Side-chain substitutions in a nanobody against a tick phosphatase

The target is a protein tyrosine phosphatase from ticks (Ixodoidea). The site is a mostly helical surface, rich in leucines, with charged residues and short loops alongside them. The binder is a nanobody of 118 residues.

Target sequence: MDSSDEEVSGDYLKPATPLKIDWLDLSMFGYPDSVGLSGLPGCKFKDSWRDTAHDLEYLKLEDVSDVFVLCTRGELTLYRVPSLLTEYESHGITVHHHPFQDGTAPGIEQVLNILKEIGKVIEQGKRALVHCFGGLGRTGVVAACLLLNLDDGVTPEYVVRKVQELRGTRAIQTVKQYNFIHDFRSLRDMYLGDSDSKLATE

Starting nanobody: EVQLVESGGGLVQPGGSLRLSCAASDYWFFFRRTGWYRQAPGKGREFVAAITRLGETNYADSVKGRFTISRDNSKNTVYLQMNSLRAEDTAVYYCAASLRLGRDYNYWGQGTQVTVSS

The predicted pose of the binder on its target:
Amino acid sequence: MDSSDEEVSGDYLKPATPLKIDWLDLSMFGYPDSVGLSGLPGCKFKDSWRDTAHDLEYLKLEDVSDVFVLCTRGELTLYRVPSLLTEYESHGITVHHHPFQDGTAPGIEQVLNILKEIGKVIEQGKRALVHCFGGLGRTGVVAACLLLNLDDGVTPEYVVRKVQELRGTRAIQTVKQYNFIHDFRSLRDMYLGDSDSKLATE
Amino acid sequence: EVQLVESGGGLVQPGGSLRLSCAASDYWFFFRRTGWYRQAPGKGREFVAAITRLGETNYADSVKGRFTISRDNSKNTVYLQMNSLRAEDTAVYYCAASLRLGRDYNYWGQGTQVTVSS
Repeated sequence: MDSSDEEVSGDYLKPATPLKIDWLDLSMFGYPDSVGLSGLPGCKFKDSWRDTAHDLEYLKLEDVSDVFVLCTRGELTLYRVPSLLTEYESHGITVHHHPFQDGTAPGIEQVLNILKEIGKVIEQGKRALVHCFGGLGRTGVVAACLLLNLDDGVTPEYVVRKVQELRGTRAIQTVKQYNFIHDFRSLRDMYLGDSDSKLATE
Repeated sequence: EVQLVESGGGLVQPGGSLRLSCAASDYWFFFRRTGWYRQAPGKGREFVAAITRLGETNYADSVKGRFTISRDNSKNTVYLQMNSLRAEDTAVYYCAASLRLGRDYNYWGQGTQVTVSS
């Protein structure tokens, strides 16, 4: 009975549940409900068989204009949504594809580019979605870095707790991810300081 | 490469108005503070106004009530509205931006001339 490809889940006949989106509380910065976090829309893996078109229509209903995809193309194929990026565009949703490996943290330049692009979206009063496969780990790292960038008065430990309260205790998953969040501000300040080298003026 | 580009300077009569603009080519989402400084001939550079990411403003005493700083996130631009201009406001006006909460400014524009003359 194991390994049967003909396994039929009762879930394929149920009314579709909306994609679970958790919205970061950015209202104190002027961006109320502007950045949402989720798992992979349309994901088809074992007992979870989502309808891609339904999930994308739900994103449109939620006024999501831009999506930040942290999954690799290999993951999109593995989870049976190989055309997801083009399907986003066909639904009028702008795609920002910034893949990095599951269980890892991005490089400082990569995360700053992600944050800069998110910034351009939410500064226009638009809504962005950030997702990986589970909406945990990689998505949690990006969310934590966004909060650390916006609010100089909070600690890395505080933002990890806030992301965990929102997405669950596994929202940050690996030592590499925790360490990157803790080091983010130092890495950001060094990277941006180096780009504007004082040496050019001396 | 980040550039701050000022515009809107010019010649104006006393009591007149000008609006300066400073557009940032990059890094706008990371700026903690942006502001304006000015330098009159033969004098040092002096603070005029600053605005933080959260909209908190600061003004030099000499310009309070006459100048207003503002920002527009959709254009990556900070503005200085200068009203009731006086001869002593004549200076080159420089835009500045900081990546940190301190008073150290990381980026400076090339400056725009404001001349108040009857």

All the complexes described here are modelled, and all binding outcomes are predicted from them rather than measured. Numbering runs sequentially along each chain and follows no antibody scheme.

At the start, the nanobody's CDR1 loop sets Phe29 and Phe30 against the region around target Leu115, while its Asp26 and Arg32 form salt bridges with target Lys116 and Asp152, respectively. CDR3 reaches target Asp152, Leu192 and Asp196. Each trial modifies the working design, meaning the best one so far, and is compared with it.

In trial 1, what changing binder Phe29 to Ile does to predicted binding is weaken it. The phenyl ring lies against target Leu115, Gly119, Ile122, Glu123, Leu146 and Leu150, whereas the Ile variant cannot be placed reliably. Isoleucine is also hydrophobic, but its shorter, branched shape probably covers this broad patch less well. Phe29 stays.

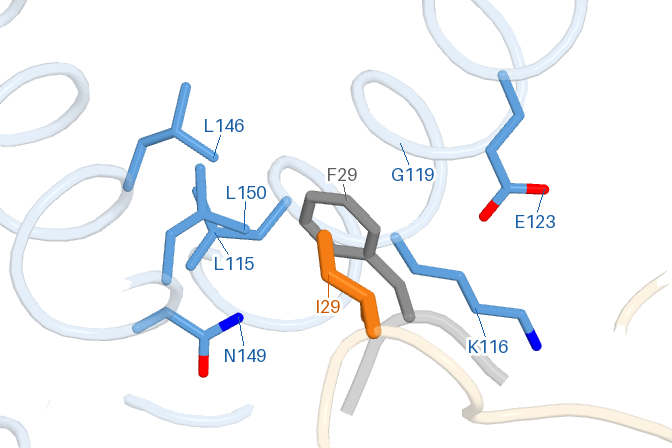
Binder Phe29 (old side chain, gray) to Ile (new, orange), with target residues including Leu115, Gly119, Leu146 and Leu150 in blue. Each close-up shows one of several predicted models, with close polar atoms joined by dashes; the description keeps to bonds found in a majority of the models.

For trial 2, let's talk about Leu99 to Asn in CDR3. It hurts predicted binding badly and is dropped. Leu99 rests against target Leu192, and with Asn the model finds no dependable binding arrangement. The two side chains are similar in size, so the likely problem is putting a polar amide where two leucines met.

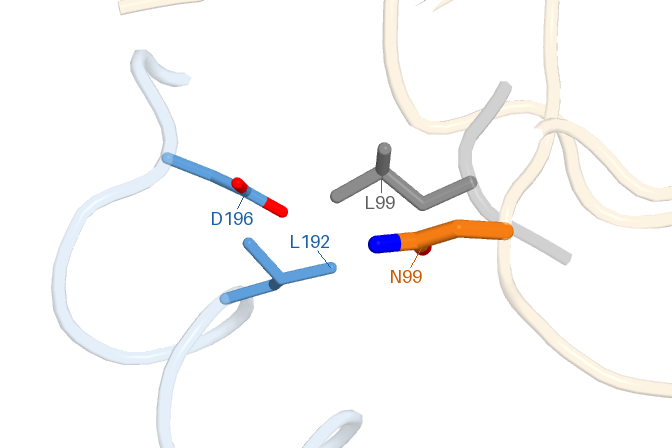
Binder Leu99 to Asn, with target Leu192 and Asp196.

Trial 3 concerns Arg53 to Gln in CDR2: predicted binding holds about level. Either side chain only grazes target Leu150. Elsewhere, binder Phe29 loses contact with target Glu123 and binder Arg32 loses its salt bridge to target Asp152, apparently at little cost. The working design keeps Arg53.

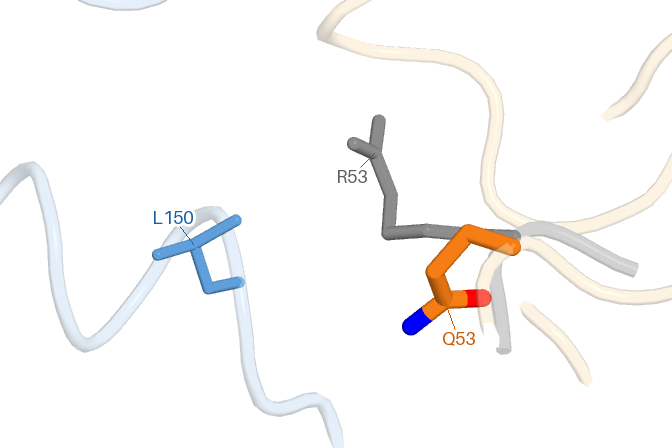
Binder Arg53 to Gln, beside target Leu150.

What binder Phe30 to Met does in trial 4 is greatly weaken predicted binding. Phe30 touches target Leu112, Leu115, Lys116, Asn149 and Leu192, and the variant has no trustworthy placement. A flexible methionine presumably cannot replace the broad, rigid face of the ring, so Phe30 remains.

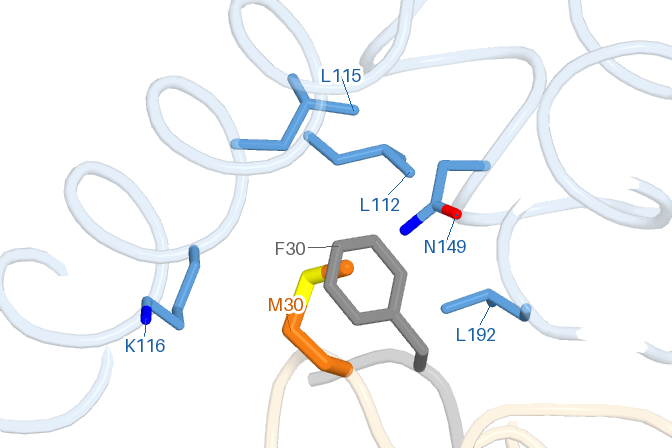
Binder Phe30 to Met, with target Leu112, Leu115, Lys116, Asn149 and Leu192.

Let's take binder Tyr27 to Phe for trial 5. It makes no real difference to predicted binding and is not adopted. Both rings lean on target Leu192, which suggests that the hydroxyl adds little. A new contact between binder Arg100 and target Asp189 brings no evident benefit.

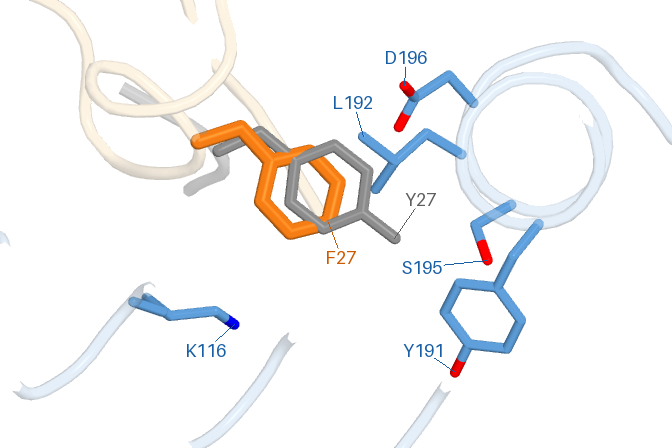
Binder Tyr27 to Phe, with target Lys116, Tyr191 and Leu192 among the residues shown.

In trial 6, it is binder Trp28 to Gln together with Leu99 to Gly that is tested: predicted binding worsens sharply. Beforehand, Trp28 only brushes target Glu123 and Leu99 meets target Leu192; afterwards, the complex is too uncertain to read. Losing the leucine is a plausible cause given trial 2, though the two effects cannot be separated. Neither substitution is kept.

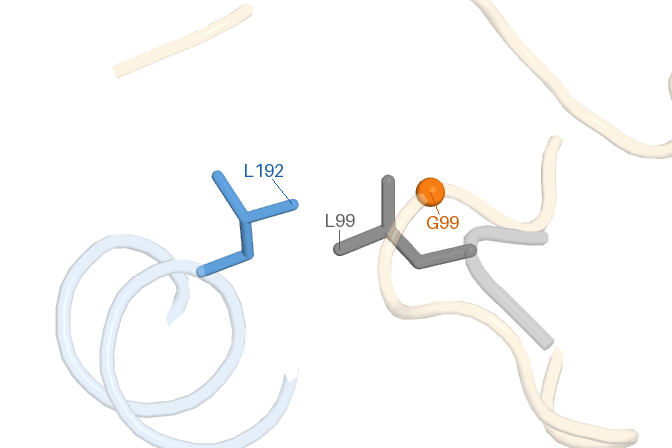
Binder Leu99 to Gly near target Leu192, with the variant laid onto the earlier design's pose.

What binder Phe29 to Trp and Leu101 to Thr do in trial 7 is strengthen predicted binding, and both enter the working design. Trp29 keeps the contacts with target Leu115, Gly119, Glu123 and Leu150, gives up Ile122 and Leu146, and adds hydrogen bonds to target Tyr31 and Glu123. An indole offers a wide aromatic face plus a hydrogen bond donor, which may suit a hydrophobic patch with a polar rim. Where Leu101 simply touched target Asp152, Thr101 forms a backbone hydrogen bond to it.

The nanobody also shifts. Its Arg32 moves a hydrogen bond from the backbone of target Asn149 to that of Leu150 and loses its salt bridge. Binder Tyr27 and Arg100 gain contacts with target Lys116 and Asp152, respectively, while binder Phe30 leaves target Leu192. Neither substitution can take the credit alone.

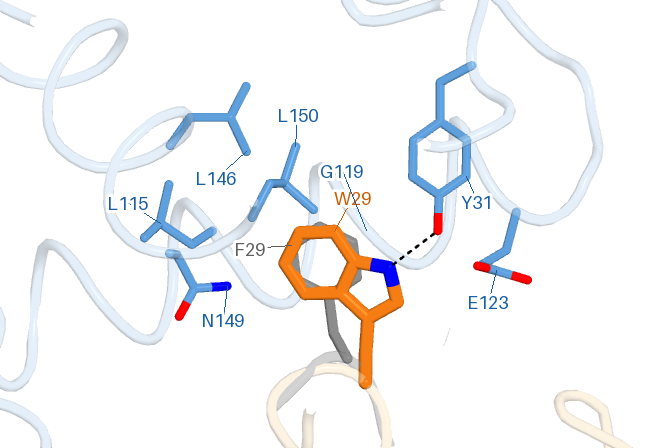
Binder Phe29 to Trp, with target residues including Tyr31, Leu115, Glu123 and Leu150.

Let's look at Tyr107 to Phe in CDR3, trial 8. It helps predicted binding and is carried forward. In the shifted complex, Tyr107 lies along target Leu192, Gly193 and Asp194 and hydrogen bonds to the Leu192 backbone. Phe retains only the contacts with Leu192 and Gly193, so the contacts alone do not explain the gain. Perhaps the hydrogen bond did not repay the cost of stripping water from the hydroxyl.

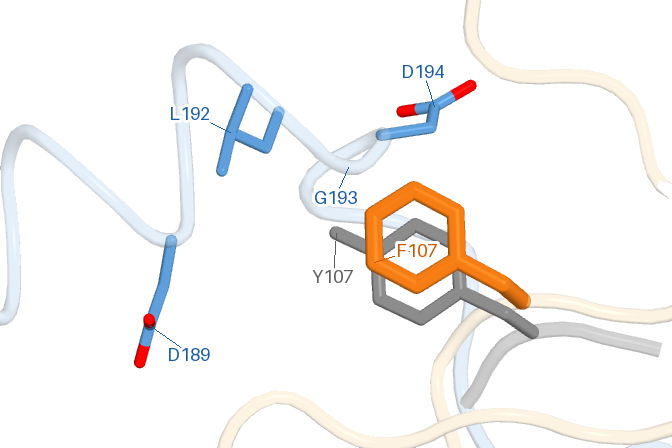
Binder Tyr107 to Phe, with target Asp189, Leu192, Gly193 and Asp194.

Trial 9 concerns binder Trp29 to Phe with Gly102 to Asp: predicted binding worsens, and both are discarded. Phe29 regains target Ile122 and Leu146 and makes a backbone hydrogen bond to target Asn149, but loses target Tyr31 and Glu123. Gly102 was just within reach of target Asp152, while Asp102 has no lasting partner. Binder Arg32 recovers its salt bridge, yet binder Tyr27 and Phe107 lose some contact. The smaller ring could be responsible, as could a negative charge near target Asp152.

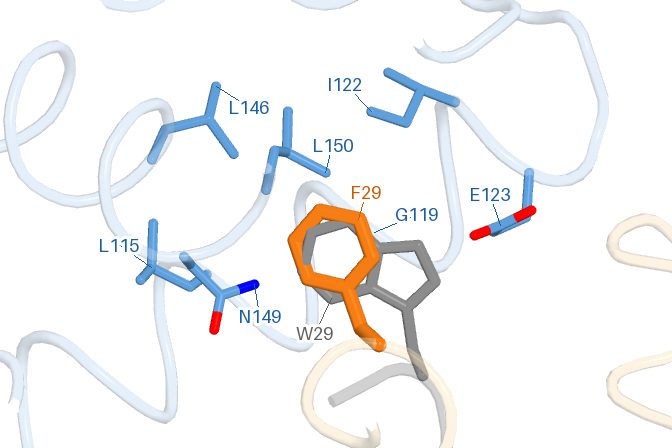
Binder Trp29 to Phe, with target residues including Leu115, Ile122, Leu146 and Asn149.

What Thr52 to Asp in CDR2 does in trial 10 is leave predicted binding about as it is. Neither residue engages the target consistently, so the added charge seems to have nothing to act on. Thr52 stays.

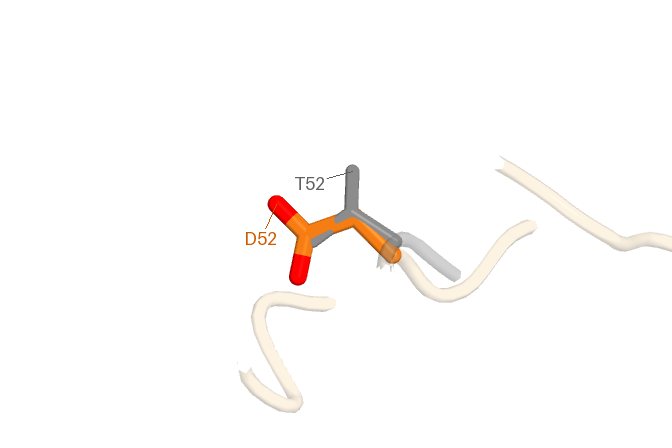
Binder Thr52 to Asp, with no target residue close enough to draw.

For trial 11, let's talk about binder Arg32 to Ala with Tyr105 to Phe. The pair hardly changes predicted binding and is not kept. Ala32 gives up the arginine's contact and hydrogen bond with target Leu150, and position 105 stays out of steady contact. Binder Asp26 and Tyr27 also let go of target Lys116. Meanwhile, binder Trp29 trades its hydrogen bond to target Tyr31 for close packing, reaches target Ile122 and bonds to the backbone of target Leu115. That resettling may offset the losses.

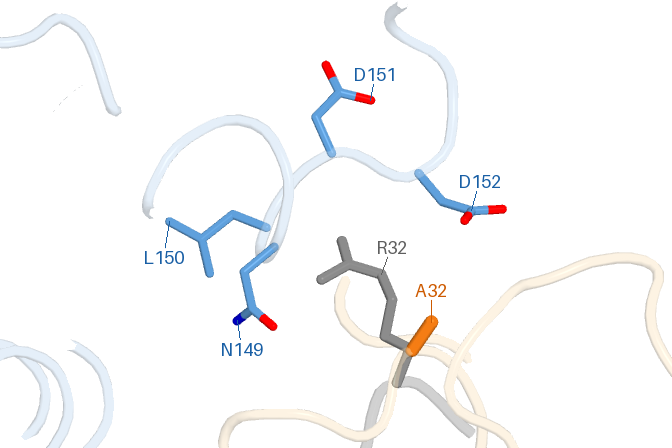
Binder Arg32 to Ala, with target Asn149, Leu150, Asp151 and Asp152.

In trial 12, it is binder Tyr105 to Phe alone that is tested: predicted binding holds. Neither ring has a stable contact with the target, so the hydroxyl appears unimportant here. The working design is unchanged.

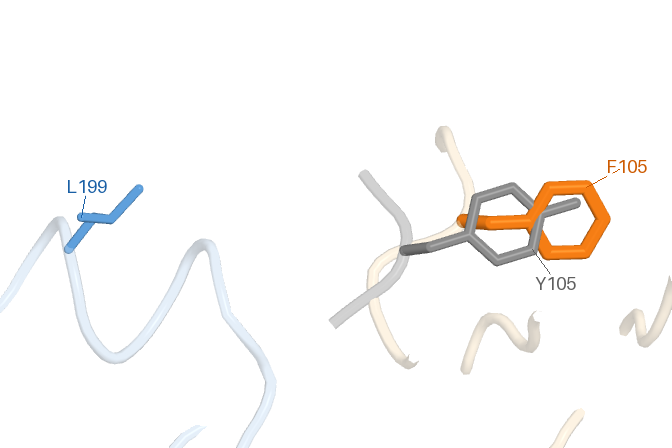
Binder Tyr105 to Phe, with target Leu199.

What binder Trp29 to Leu and Phe30 to Tyr do in trial 13 is weaken predicted binding severely. The original rings together cover the target surface from Leu112 to Glu123, along with Asn149 and Leu150, and the variant settles into no convincing position. Leu lacks the indole's area and its hydrogen bond to target Tyr31, while Tyr may push a hydroxyl against leucines. Either could do the damage, and both are rejected.

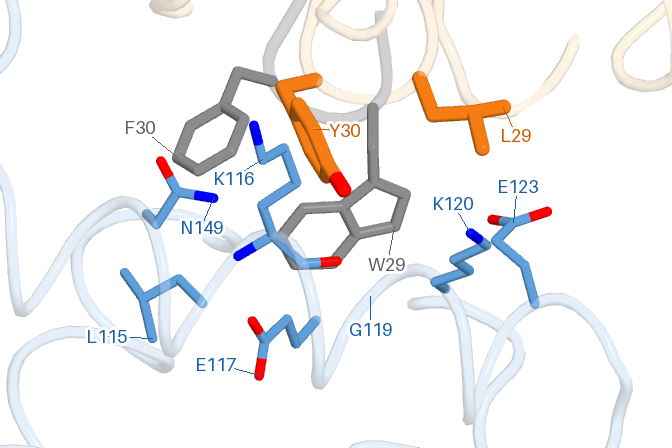
Binder Trp29 to Leu and Phe30 to Tyr laid onto the earlier design's pose, with target residues including Leu115, Lys116, Gly119 and Glu123.

Let's turn to binder Thr101 to Arg in trial 14. It leaves predicted binding essentially unchanged. Both residues hydrogen bond to target Asp152 through their backbone, which probably explains why so different a side chain is tolerated. The arginine forms no salt bridge, and Thr101 stays.

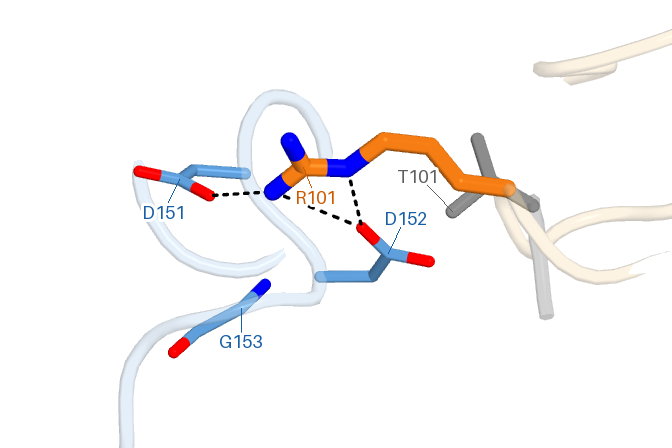
Binder Thr101 to Arg, with target Asp151, Asp152 and Gly153.

Trial 15 concerns binder Trp29 to Met with Asp104 to Trp: predicted binding becomes far worse. Met29 still touches target Gly119 and Leu150 and makes a backbone hydrogen bond to target Glu123, but it loses target Leu115 and Tyr31. Position 104 has no persistent contact either way. The nanobody shifts, bringing its Arg53 against target Leu150 and its Arg32 near the like charge of target Arg188. Losing the aromatic ring is a reasonable suspect, though it is not isolated here. Both substitutions are dropped.

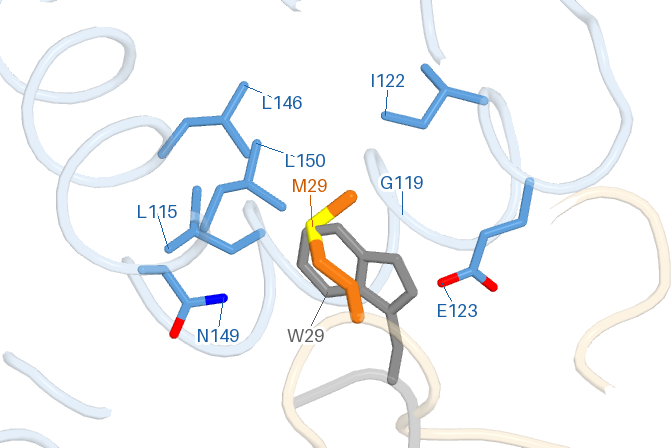
Binder Trp29 to Met, with target residues including Leu115, Gly119, Glu123 and Leu150.

In trial 16, what binder Phe30 to Ala does to predicted binding is weaken it greatly. The ring spans target Leu112, Leu115, Lys116 and Asn149, and without it no reliable complex emerges. A methyl group probably leaves most of that space empty, and since Met also fared badly, ring shape seems to matter as well as bulk. Phe30 is retained.

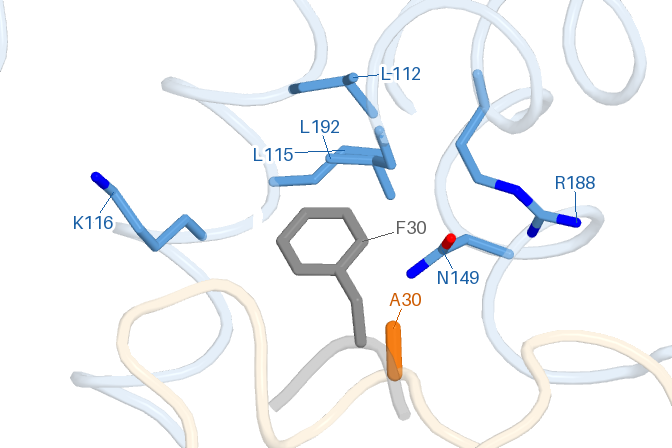
Binder Phe30 to Ala, with target residues including Leu112, Leu115, Lys116 and Asn149.

For trial 17, let's consider binder Trp28 to Leu with Arg103 to Gly. The pair helps predicted binding and joins the working design. Neither position holds a steady contact before or after, so the effect looks indirect. Binder Arg32 and Arg100 gain salt bridges to target Asp152 and Asp194, respectively, and binder Asp26 settles against target Lys116 as binder Tyr27 leaves it. The smaller residues may let the loops position their charged neighbours better, but which substitution matters is unresolved.

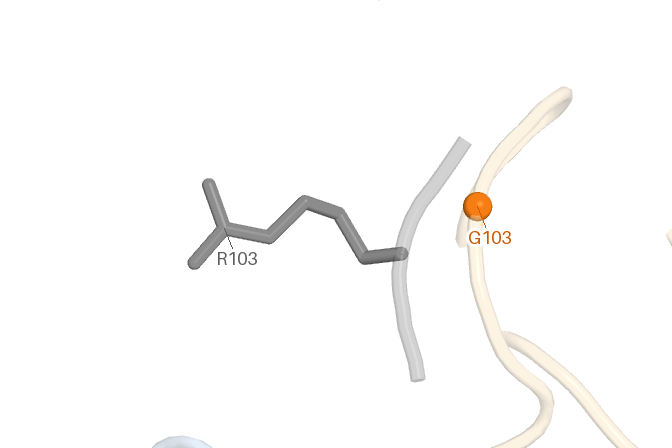
Binder Arg103 to Gly, with no target residue near enough to show.

In trial 18, it is binder Thr52 to Asp combined with Tyr105 to Phe that is tested: predicted binding stays about level. Both positions remain without a regular target partner, as they did when changed separately, and neither substitution is adopted.

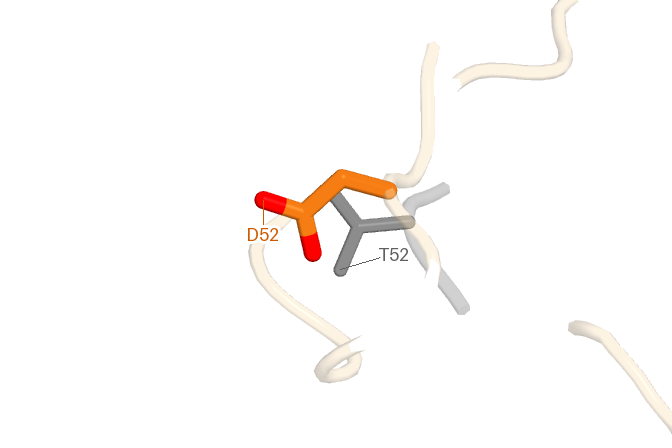
Binder Thr52 to Asp, with no target residue within drawing range.

The best design overall is the one from trial 17, carrying Trp28 to Leu, Phe29 to Trp, Leu101 to Thr, Arg103 to Gly and Tyr107 to Phe. It is predicted to bind far better than the starting nanobody, and its interface is modelled with confidence.

Final nanobody: EVQLVESGGGLVQPGGSLRLSCAASDYLWFFRRTGWYRQAPGKGREFVAAITRLGETNYADSVKGRFTISRDNSKNTVYLQMNSLRAEDTAVYYCAASLRTGGDYNFWGQGTQVTVSS

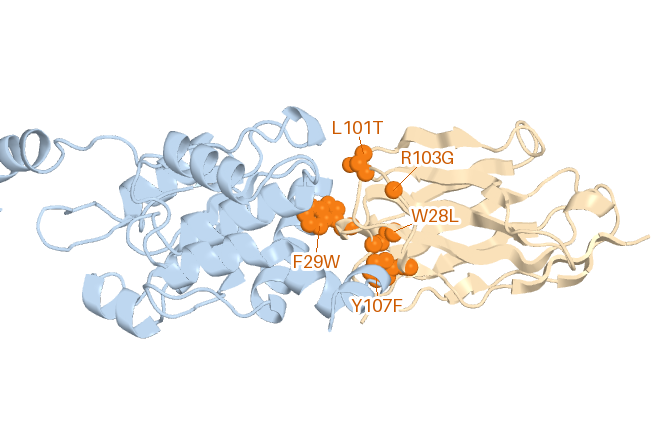
The whole final complex, with the target pale blue, the binder pale orange and the side chains that differ from the start as orange spheres.

For this target, the predictions favor neighbouring aromatic rings in CDR1. Binder position 30 does best with Phe against target Leu112 and Leu115. At binder position 29, Phe is workable, but the better designs have Trp, which covers target Gly119 and Leu150 while hydrogen bonding to target Tyr31. A second hydrophobic cluster surrounds target Leu192, where the favored binder residues are Leu99, Phe107 and either Tyr or Phe at 27.

Around these clusters, the best model pairs opposite charges: binder Asp26 with target Lys116, binder Arg32 with target Asp152, and binder Arg100 with target Asp189 and Asp194. This rim looks more forgiving, since some variants lose the Asp26 or Arg32 bridge without a clear predicted penalty. Binder position 101 accepts Thr or Arg, Leu28 and Gly103 are favored as a pair, and the substitutions tried at 52, 53 and 105 offer no evident gain.

The predictions argue against giving up the ring at binder position 29 or 30, or replacing Leu99 with something polar or tiny. Every variant that does so, alone or with another substitution, is predicted to bind less well.